Interviewer: One leucine of the target meets three binder side chains at once. It belongs to a Csa3 CRISPR-associated Rossmann-like domain-containing protein from Caldisphaera sp., shown here perhaps as a single domain.

The target: MRLFVFPIGFHEDFAIRTLNKFSASKEDKIIAITLSPAVNATKNAFNSLTLNAQRIGISDINLIEIDSTDFSKVVMTIIKKFNELNIKPEQIIIDTSGGLRIFDLALFFSGFLLSLKGFKSTLIIQPESANYETTSLDLRELLNILRLDVSSIEIINQIDVNEGSTIEELSGKLNVADKTIRNKISELKKLNLIMQKGRGQGIYLTDLGLLVKELSKVQSIGEIDE

The starting design, an 82-residue minibinder: GLMEKVQKILEKAEGKSPKELIKAMFKILKLAVKYFDKEEKKLKKKKGKLSKKEKEKKENKILKQVAKAFGAAFKLYAKAMQ

The predicted pose of the binder on its target:
């Protein structure tokens, strides 16, 4: 069972496209979010979304009206409503393509909070033109970057972007035993920050690992304590 | 607590360049995640001593602090993009 979450404004088309792209099924649940009180255009958009969901067999669809534009209040209201559902979805799909920008942003950060709690939260960004591809992002992967310790960042910084690095090279540069480097490499591989082409081959950064290396240049310039 | 540290970062970032605002934003995000992880560990140690309702109340308090920190980070982002 998956949970779909949409900020809804005057048009339901983004939500319907996401339901179709993810092959939403009768077991899935839908939450639409809007500012209280919902105006007639929003109610009509929600009614149309409900009709489309019913054709798929989805009966569990709710409109949540939030009586605030204060960021932290909106986020905490979303989290409270999620907890009240008392569900354990395999995935939470958050489409921030429609509705008010403050709700898009609040839903993005709500997805981060749910990822901190261990849920698989996927952010969907649809372009205005259907000719462009939909972007999806696993928020747990982004969160892992914020959790990296200093030693992990040091290893990532030492990996050559073009040629990669060997365990022996990293061990020598960092003055740390091969076993310690091997253990850290195993951890970083699980986080999708590095890859190996085979045992005894070079260690390379993934796209996410390269992002960490670029971000750490800001951290390692001596202006970030801790 | 968390928001005291966040406030110090905001004060140091006052009037700084967009690059410095983005650095401060990132520092706040890391601090908020660190705070969450620390407080969740404390709550897990007390799991057998707290009712389900008491645990949920304490978790919501933790999440509220993190949400406030995220809000502060967003304000820095918005200012940097002006």
């Amino acid at each position: 069972m998956r949970l779909f979450v949409f900020p809804i404004g005057f048009h339901e088309d983004f939500a319907i496209r996401t339901l179709n792209k993810f092959s939403a099924s009768k077991e899935d649940k839908i939450i639409a979010i809007t500012l209280s009180p919902a105006v007639n255009a929003t109610k009509n958009a929600f009614n149309s979304l409900t009709l489309n969901a019913q054709r798929i067999g989805i009966s569990d669809i709710n409109l949540i009206e939030i009586d605030s534009t204060d960021f932290s209040k909106v986020v905490m209201t979303i989290i409270k409503k999620f907890n009240e559902l008392n569900i354990k979805p395999e995935q939470i799909i958050i489409d921030t393509s429609g509705g008010l920008r403050i709700f898009d942003l609040a839903l993005f950060f709500s997805g981060f909070l749910l990822s901190l709690k261990g849920f698989k939260s996927t952010l969907i960004i649809q372009p205005e033109s259907a000719n462009y591809e939909t972007t999806s992002l696993d928020l747990r992967e982004l969160l892992n970057i914020l959790r990296l310790d200093v030693s992990s960042i040091e290893i990532i910084n030492q990996i050559d972007v073009n040629e990669g690095s060997t365990i022996e090279e990293l061990s020598g540069k960092l003055n740390v035993a091969d076993k310690t480097i091997r253990n850290k490499i195993s951890e970083l591989k699980k986080l999708n920050l590095i890859m190996q082409k085979g045992r005894g081959q070079g260690i390379y950064l993934t796209d996410l690992g390269l992002l960490v290396k670029e971000l750490s240049k800001v951290q390692s310039i001596g202006e970030i304590d801790e | 607590g968390l928001m005291e540290k966040v406030q110090k970062i905001l004060e140091k970032a006052e009037g700084k360049s967009p690059k410095e605002l983005i650095k401060a934003m990132f520092k706040i995000l890391k601090l908020a995640v660190k705070y969450f992880d620390k407080e969740e560990k404390k709550l897990k140690k007390k799991k057998g001593k707290l009712s389900k309702k008491e645990k949920e109340k304490k978790e919501n308090k933790i999440l509220k602090q993190v949400a406030k920190a995220f809000g502060a980070a967003f304000k820095l982002y918005a200012k940097a993009m002006q």

What surrounds that leucine?

Designer: The target's Leu146 lies in a largely hydrophobic, helical surface that includes Phe109, Phe112 and Leu113, with charged residues nearby. The binder rests its second and third helices there. Every structure and binding verdict here comes from computation rather than experiment. Each trial makes replacements in the parent, the best binder so far, and is compared with it.

Interviewer: What about lysine 23 to phenylalanine with aspartate 37 to serine, in helix 2?

Designer: The pair ranks far worse, and the model finds no reliable placement. In the parent, Lys23 leans on the target's Val218, and Asp37 forms a salt bridge with its Arg147. Serine cannot supply that charge, though either replacement could be responsible.

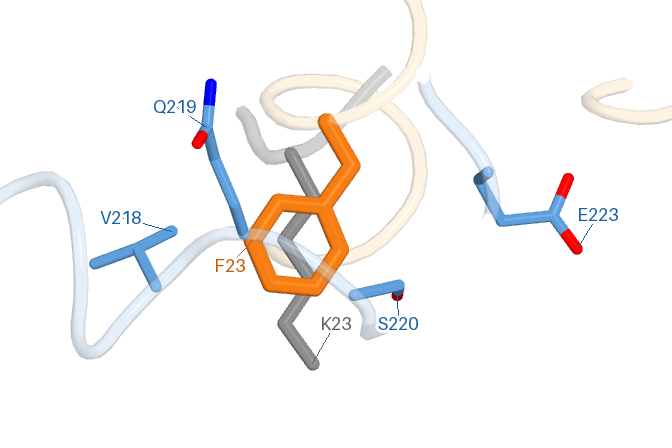
Lysine 23 to phenylalanine near the target's Val218 and Glu223, with the old side chain gray, the new one orange and target residues blue. Here and below, any dashes link polar atoms that lie close in one sampled model; the text follows the consensus of the predictions, so the two can differ.

Interviewer: And aspartate 37 to isoleucine with alanine 67 to leucine?

Designer: This design is far less likely to bind, by the model, and its position is again uncertain. Ala67, in helix 3, originally sits against the target's Val75 and Met76. Both trials remove Asp37, which suggests that its salt bridge matters.

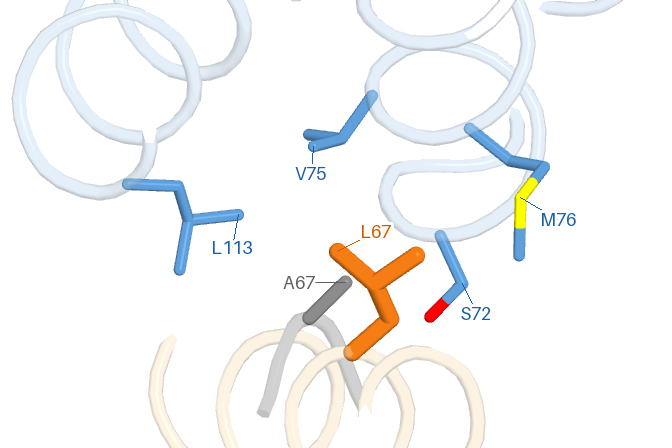
Alanine 67 to leucine by the target's Ser72, Val75 and Met76.

Interviewer: Phenylalanine 36 to tyrosine, in helix 2?

Designer: It is predicted to be harmless but no improvement, so the parent stays. The ring still lies against the target's Leu116, and the new hydroxyl hydrogen-bonds to that residue's backbone. The bond may only repay the cost of taking the hydroxyl out of water.

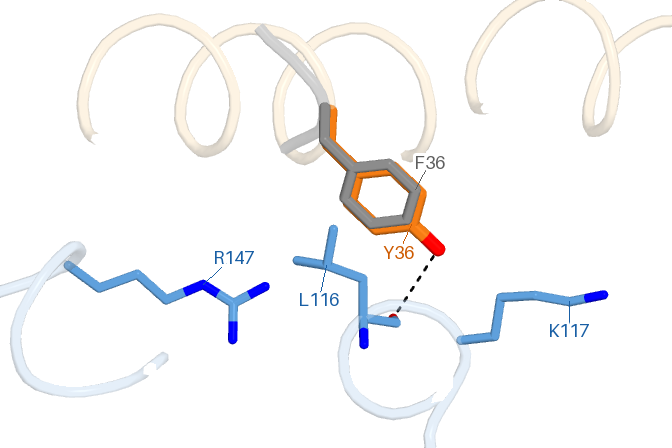
Phenylalanine 36 to tyrosine by the target's Leu116 and Lys117.

Interviewer: How do glutamate 59 to leucine and leucine 63 to methionine fare in helix 3?

Designer: Together they are predicted to diminish binding. Position 59 only grazes the target's Lys117 either way. Position 63 keeps the target's Leu113 but trades Met76 for Lys117. Losing an acid near that lysine, or the contact with Met76, could explain it.

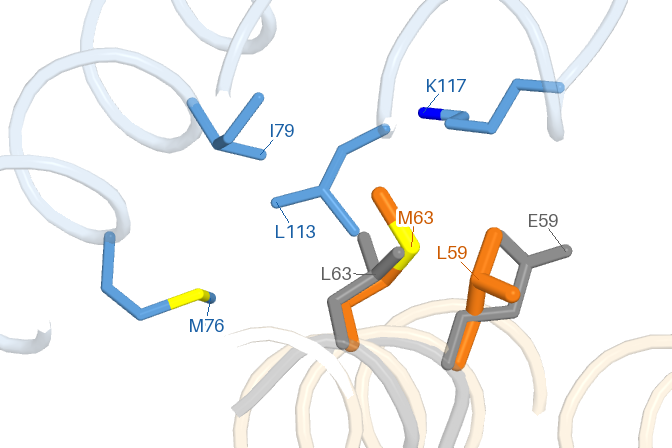
Leucine 63 to methionine and glutamate 59 to leucine near the target's Met76, Leu113 and Lys117.

Interviewer: Lysine 23 to glutamine with alanine 78 to methionine?

Designer: They are predicted to boost binding, and both enter the parent. Gln23 keeps the contact with the target's Val218, adds Leu215 and hydrogen-bonds to the backbone of Glu214, which also gains a salt bridge from the binder's Lys19. Position 78, in helix 3, has no lasting target contact before or after. Glutamine looks the likelier cause, but it is not tested alone.

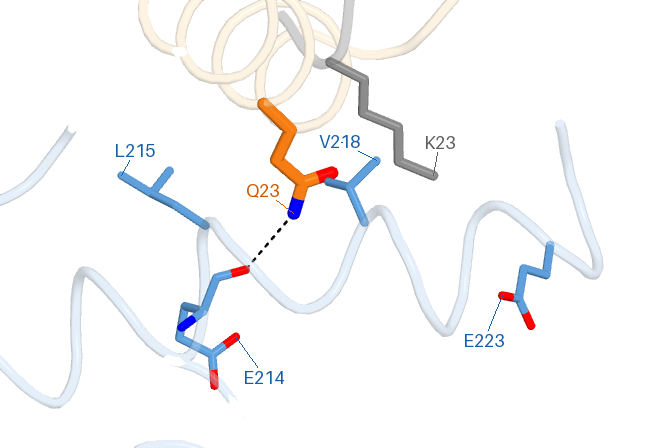
Lysine 23 to glutamine by the target's Glu214, Leu215 and Val218.

Interviewer: What follows from leucine 29 to asparagine and phenylalanine 70 to histidine?

Designer: The design ranks worse. Asn29, in helix 2, still meets the target's Leu146. Phe70, in helix 3, covers the target's Phe109, Phe112 and Leu113, whereas histidine reaches only Phe109. Polar groups probably suit this oily surface poorly.

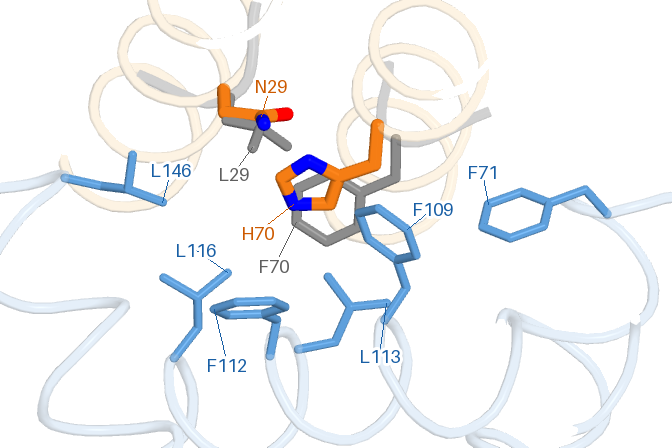
Phenylalanine 70 to histidine and leucine 29 to asparagine near the target's Phe109, Phe112 and Leu146.

Interviewer: Leucine 29 to isoleucine with glycine 71 to alanine?

Designer: The prediction is that they are very harmful. Leucine rests on the target's Leu146, but isoleucine merely brushes it, Phe109 and Phe112. In helix 3, the binder's Ala71 presses on the target's Phe71, which glycine only skims. Lys19 and Gln23 lose their bonds to the target's Glu214, so these small changes in shape may unseat the binder.

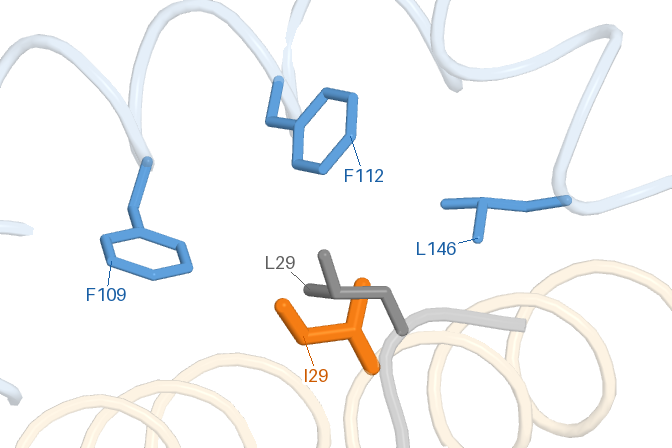
Leucine 29 to isoleucine by the target's Phe109, Phe112 and Leu146.

Interviewer: And phenylalanine 70 to tryptophan with glycine 71 to valine?

Designer: Binding is predicted to diminish sharply. Tryptophan keeps the old ring's partners and adds the target's Leu143, while valine pushes against its Phe71. The binder shifts, gaining a hydrogen bond from Asn60 to the target's Asn83 but losing the bonds to Glu214. Both trials that enlarge Gly71 fare badly, hinting at tight space, though neither isolates it.

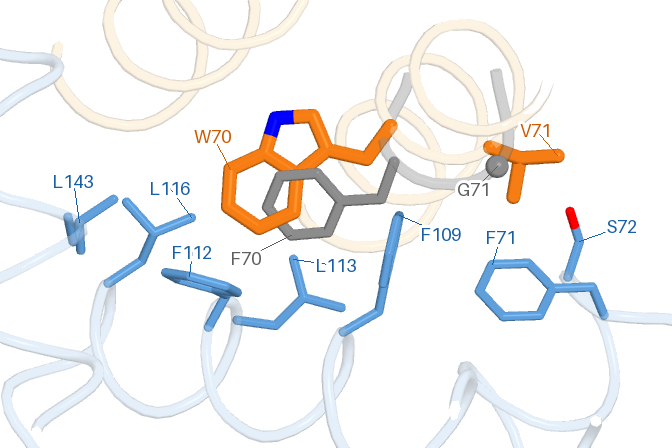
Phenylalanine 70 to tryptophan and glycine 71 to valine near the target's Phe71, Phe109 and Leu143.

Interviewer: What does phenylalanine 36 to tyrosine do in the current parent?

Designer: It again ranks about level and is not kept. Tyrosine preserves the contact with the target's Leu116 and adds the same backbone hydrogen bond. Either ring seems to serve.

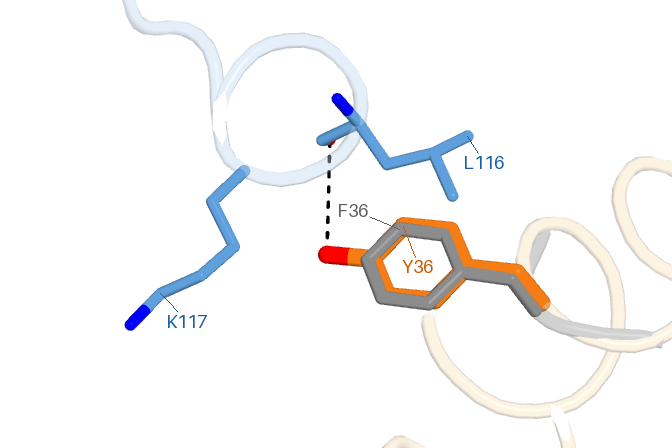
Phenylalanine 36 to tyrosine beside the target's Leu116 and Lys117.

Interviewer: Phenylalanine 26 to histidine with phenylalanine 74 to histidine?

Designer: By the model, that design is less likely to bind. Position 26, in helix 2, leaves the target's Leu146 and Leu215 for Gln219. Position 74, in helix 3, keeps the target's Phe71 but loses Ile102 and Leu105. The bonds to Glu214 also go. Smaller, more polar rings apparently cover these hydrophobic patches less well.

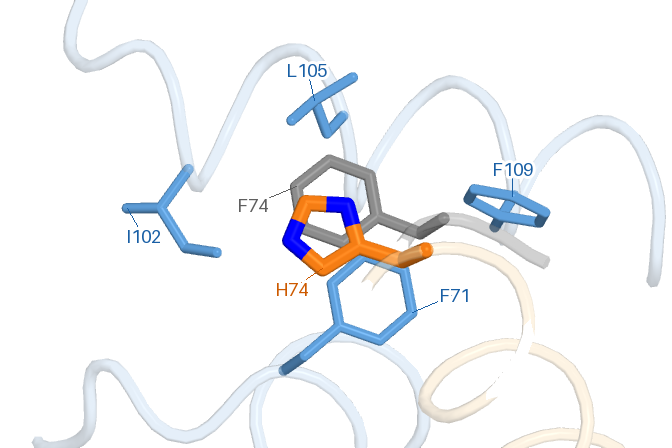
Phenylalanine 74 to histidine by the target's Phe71, Ile102 and Leu105.

Interviewer: Lysine 27 to histidine with alanine 67 to leucine?

Designer: The ranking hardly moves, and the parent stands. In helix 2, Lys27 has no stable target contact, and histidine just brushes Gln219 and Glu223. Leu67 spreads from the target's Met76 to Phe71, Ser72 and Val75, but the binder's Leu63 and Phe74 lose contacts, perhaps cancelling the gain. That leucine is tolerated here adds to the suspicion that losing Asp37 causes the earlier collapse.

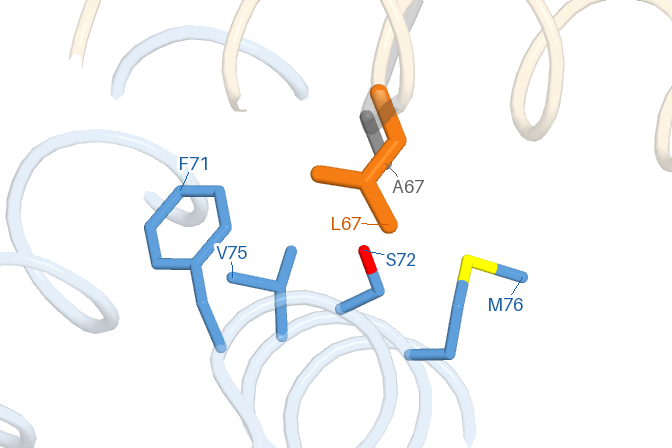
Alanine 67 to leucine among the target's Phe71, Ser72, Val75 and Met76.

Interviewer: What about leucine 29 to lysine and phenylalanine 36 to alanine?

Designer: They rank far worse, with no dependable structure for the complex. The original side chains cover the target's Leu146 and Leu116, respectively. Putting a charge at one hydrophobic contact and removing a ring from the other could each be costly.

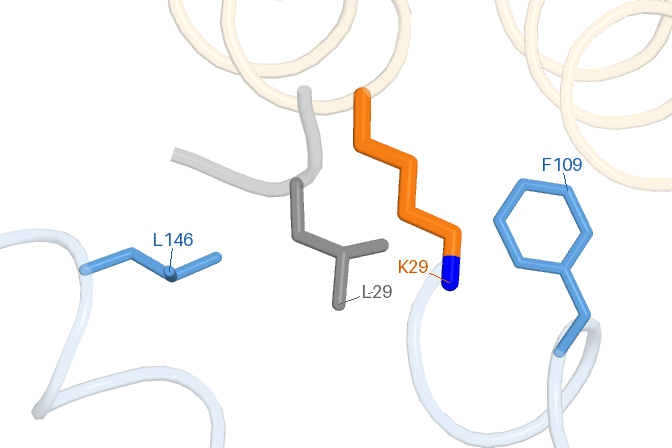
Leucine 29 to lysine near the target's Phe109 and Leu146.

Interviewer: Phenylalanine 26 to glutamine with lysine 30 to arginine, both in helix 2?

Designer: This pair is predicted to be very harmful. Arg30 keeps lysine's contact with the target's Leu146 and adds hydrogen bonds to the backbone of Leu146 and Leu148. Gln26, however, loses Leu146 and only skims Leu215, Val218 and Gln219, and the bonds to Glu214 disappear. The missing ring is the likelier cause.

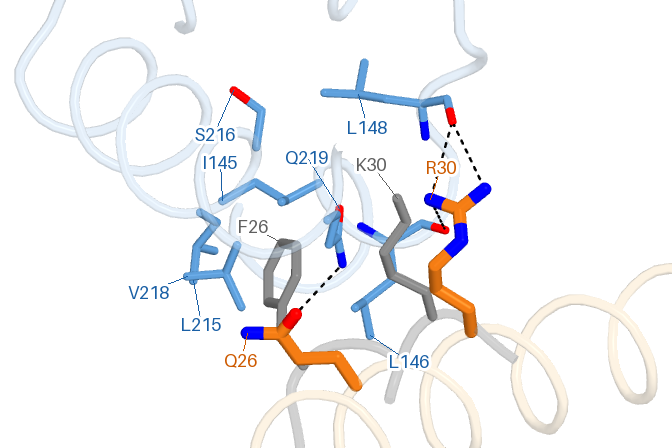
Lysine 30 to arginine and phenylalanine 26 to glutamine near the target's Leu146, Leu148 and Leu215.

Interviewer: And leucine 63 to aspartate alone?

Designer: It is predicted to be helpful and joins the parent. Aspartate still touches the target's Met76 and adds a salt bridge to Lys117. Elsewhere, the binder's Lys27, Phe36 and Lys64 gain contacts with the target's Ile224, Leu113 and Met76, respectively. Charge pairing plausibly explains the gain, since methionine here also reaches Lys117 but cannot form that bridge.

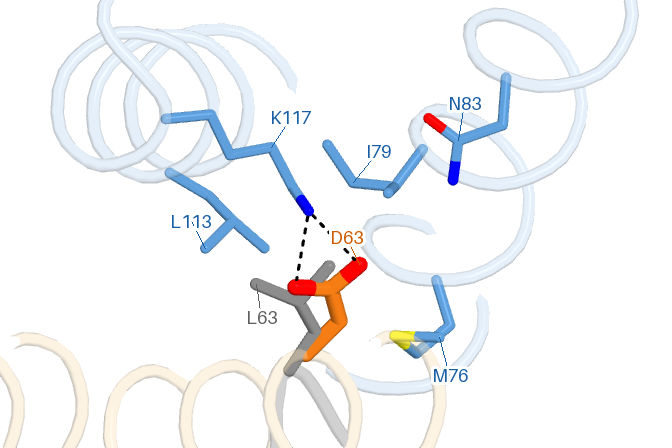
Leucine 63 to aspartate by the target's Met76 and Lys117.

Interviewer: Leucine 31 to glutamine, in helix 2?

Designer: Predicted binding is essentially unchanged, so the parent remains. Leucine lies against the target's Ile224, while glutamine just reaches Glu226. The binder's Lys27 also loses Ile224, and Leu29 picks up the target's Phe109. Contact with the target's tail here seems dispensable.

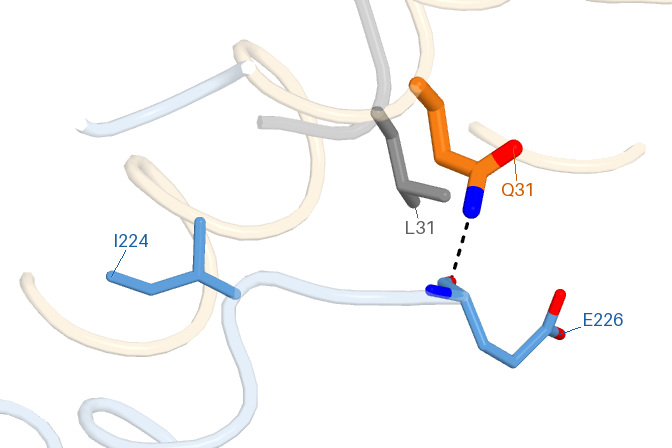
Leucine 31 to glutamine near the target's Ile224 and Glu226.

Interviewer: Phenylalanine 26 to isoleucine with phenylalanine 36 to glutamate?

Designer: The model makes this design much less likely to bind. Ile26 loses the target's Leu146 and scarcely reaches Leu215. Glu36 keeps the target's Leu116, loses Leu113 and forms a salt bridge with Lys117, as do the binder's Glu40 and Glu59. The extra charge pairs apparently cannot make up for the lost rings.

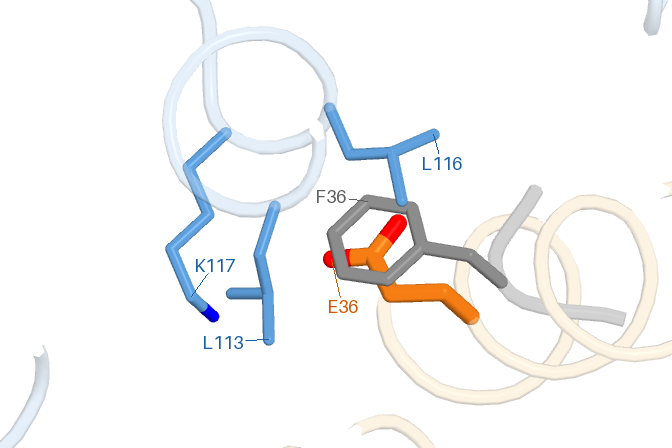
Phenylalanine 36 to glutamate by the target's Leu113, Leu116 and Lys117.

Interviewer: Lysine 30 to arginine with phenylalanine 74 to tyrosine?

Designer: These rank better, and both are carried forward. Lys30 touches the target's Leu146 and hydrogen-bonds to Gln219. Arginine keeps Leu146, adds Ile153 and instead bonds to the backbone of Leu146 and Leu148, a role that suits its several hydrogen-bond donors. Tyr74 retains the target's Phe71 and Leu105 but loses Ile102. The binder's Lys19 also nears the like-charged target Lys217. Arginine may drive the gain, now with Phe26 intact, but the two replacements are not separated.

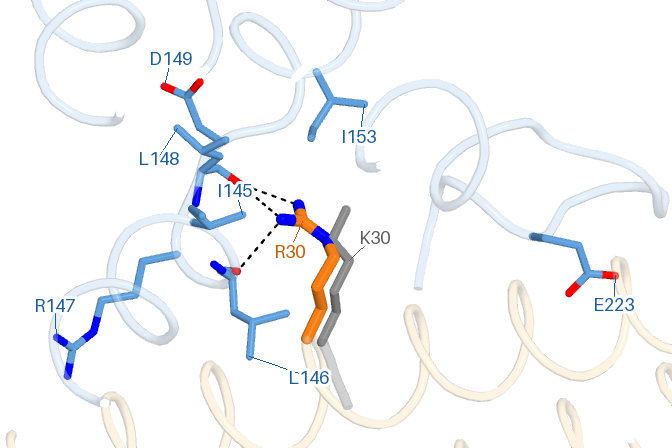
Lysine 30 to arginine by the target's Leu146, Leu148 and Ile153.

Interviewer: Isoleucine 22 to methionine with lysine 27 to leucine, in helix 2?

Designer: They are predicted to be harmless, without benefit, and are not kept. Met22 loosens isoleucine's contact with the target's Leu215. Leu27 gives up lysine's salt bridge and backbone hydrogen bond to the target's Glu223 and only grazes Ile221. The contacts do not explain why these losses cost so little.

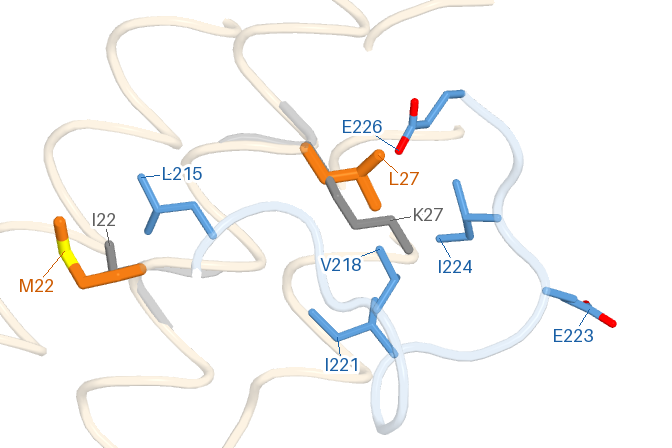
Lysine 27 to leucine and isoleucine 22 to methionine near the target's Leu215, Ile221 and Glu223.

Interviewer: Which design is best overall?

Designer: The one carrying Gln23, Arg30, Asp63, Tyr74 and Met78. It ranks far better than the start, and the model is confident of its interface.

Its sequence: GLMEKVQKILEKAEGKSPKELIQAMFKILRLAVKYFDKEEKKLKKKKGKLSKKEKEKKENKIDKQVAKAFGAAYKLYMKAMQ

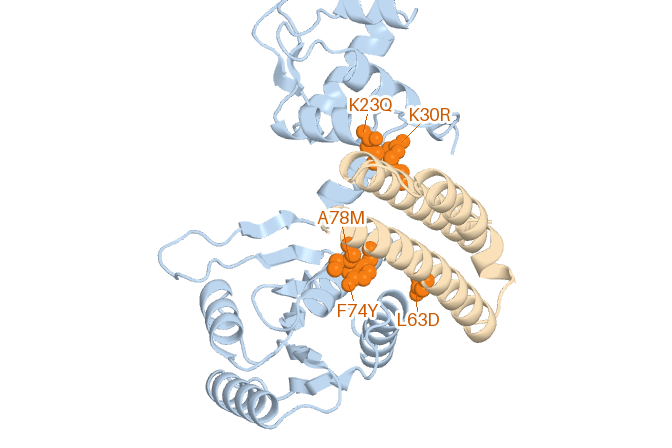
The whole final complex, with the target pale blue, the binder pale orange and side chains that differ from the start as orange spheres.

Interviewer: What does this target want from a binder?

Designer: The predictions favor a hydrophobic center. The binder's Phe26, Leu29 and Val33 gather around the target's Leu146, and Phe70 covers its Phe109, Phe112 and Leu113. Phenylalanine or tyrosine suits position 36, against the target's Leu116, and position 74, against its Leu105.

Around that center, they favor polar side chains with specific partners: Asp37 for the target's Arg147, Asp63 for its Lys117, Gln23 for the backbone of Glu214, and Arg30 for the backbone of Leu146 and Leu148. Positions 22, 27, 31 and 67 appear more forgiving.

Much of this is inferred from paired replacements, but the predictions argue against removing Asp37, enlarging Gly71, changing Leu29, or trading the central rings for smaller or charged side chains, even when new hydrogen bonds or salt bridges appear.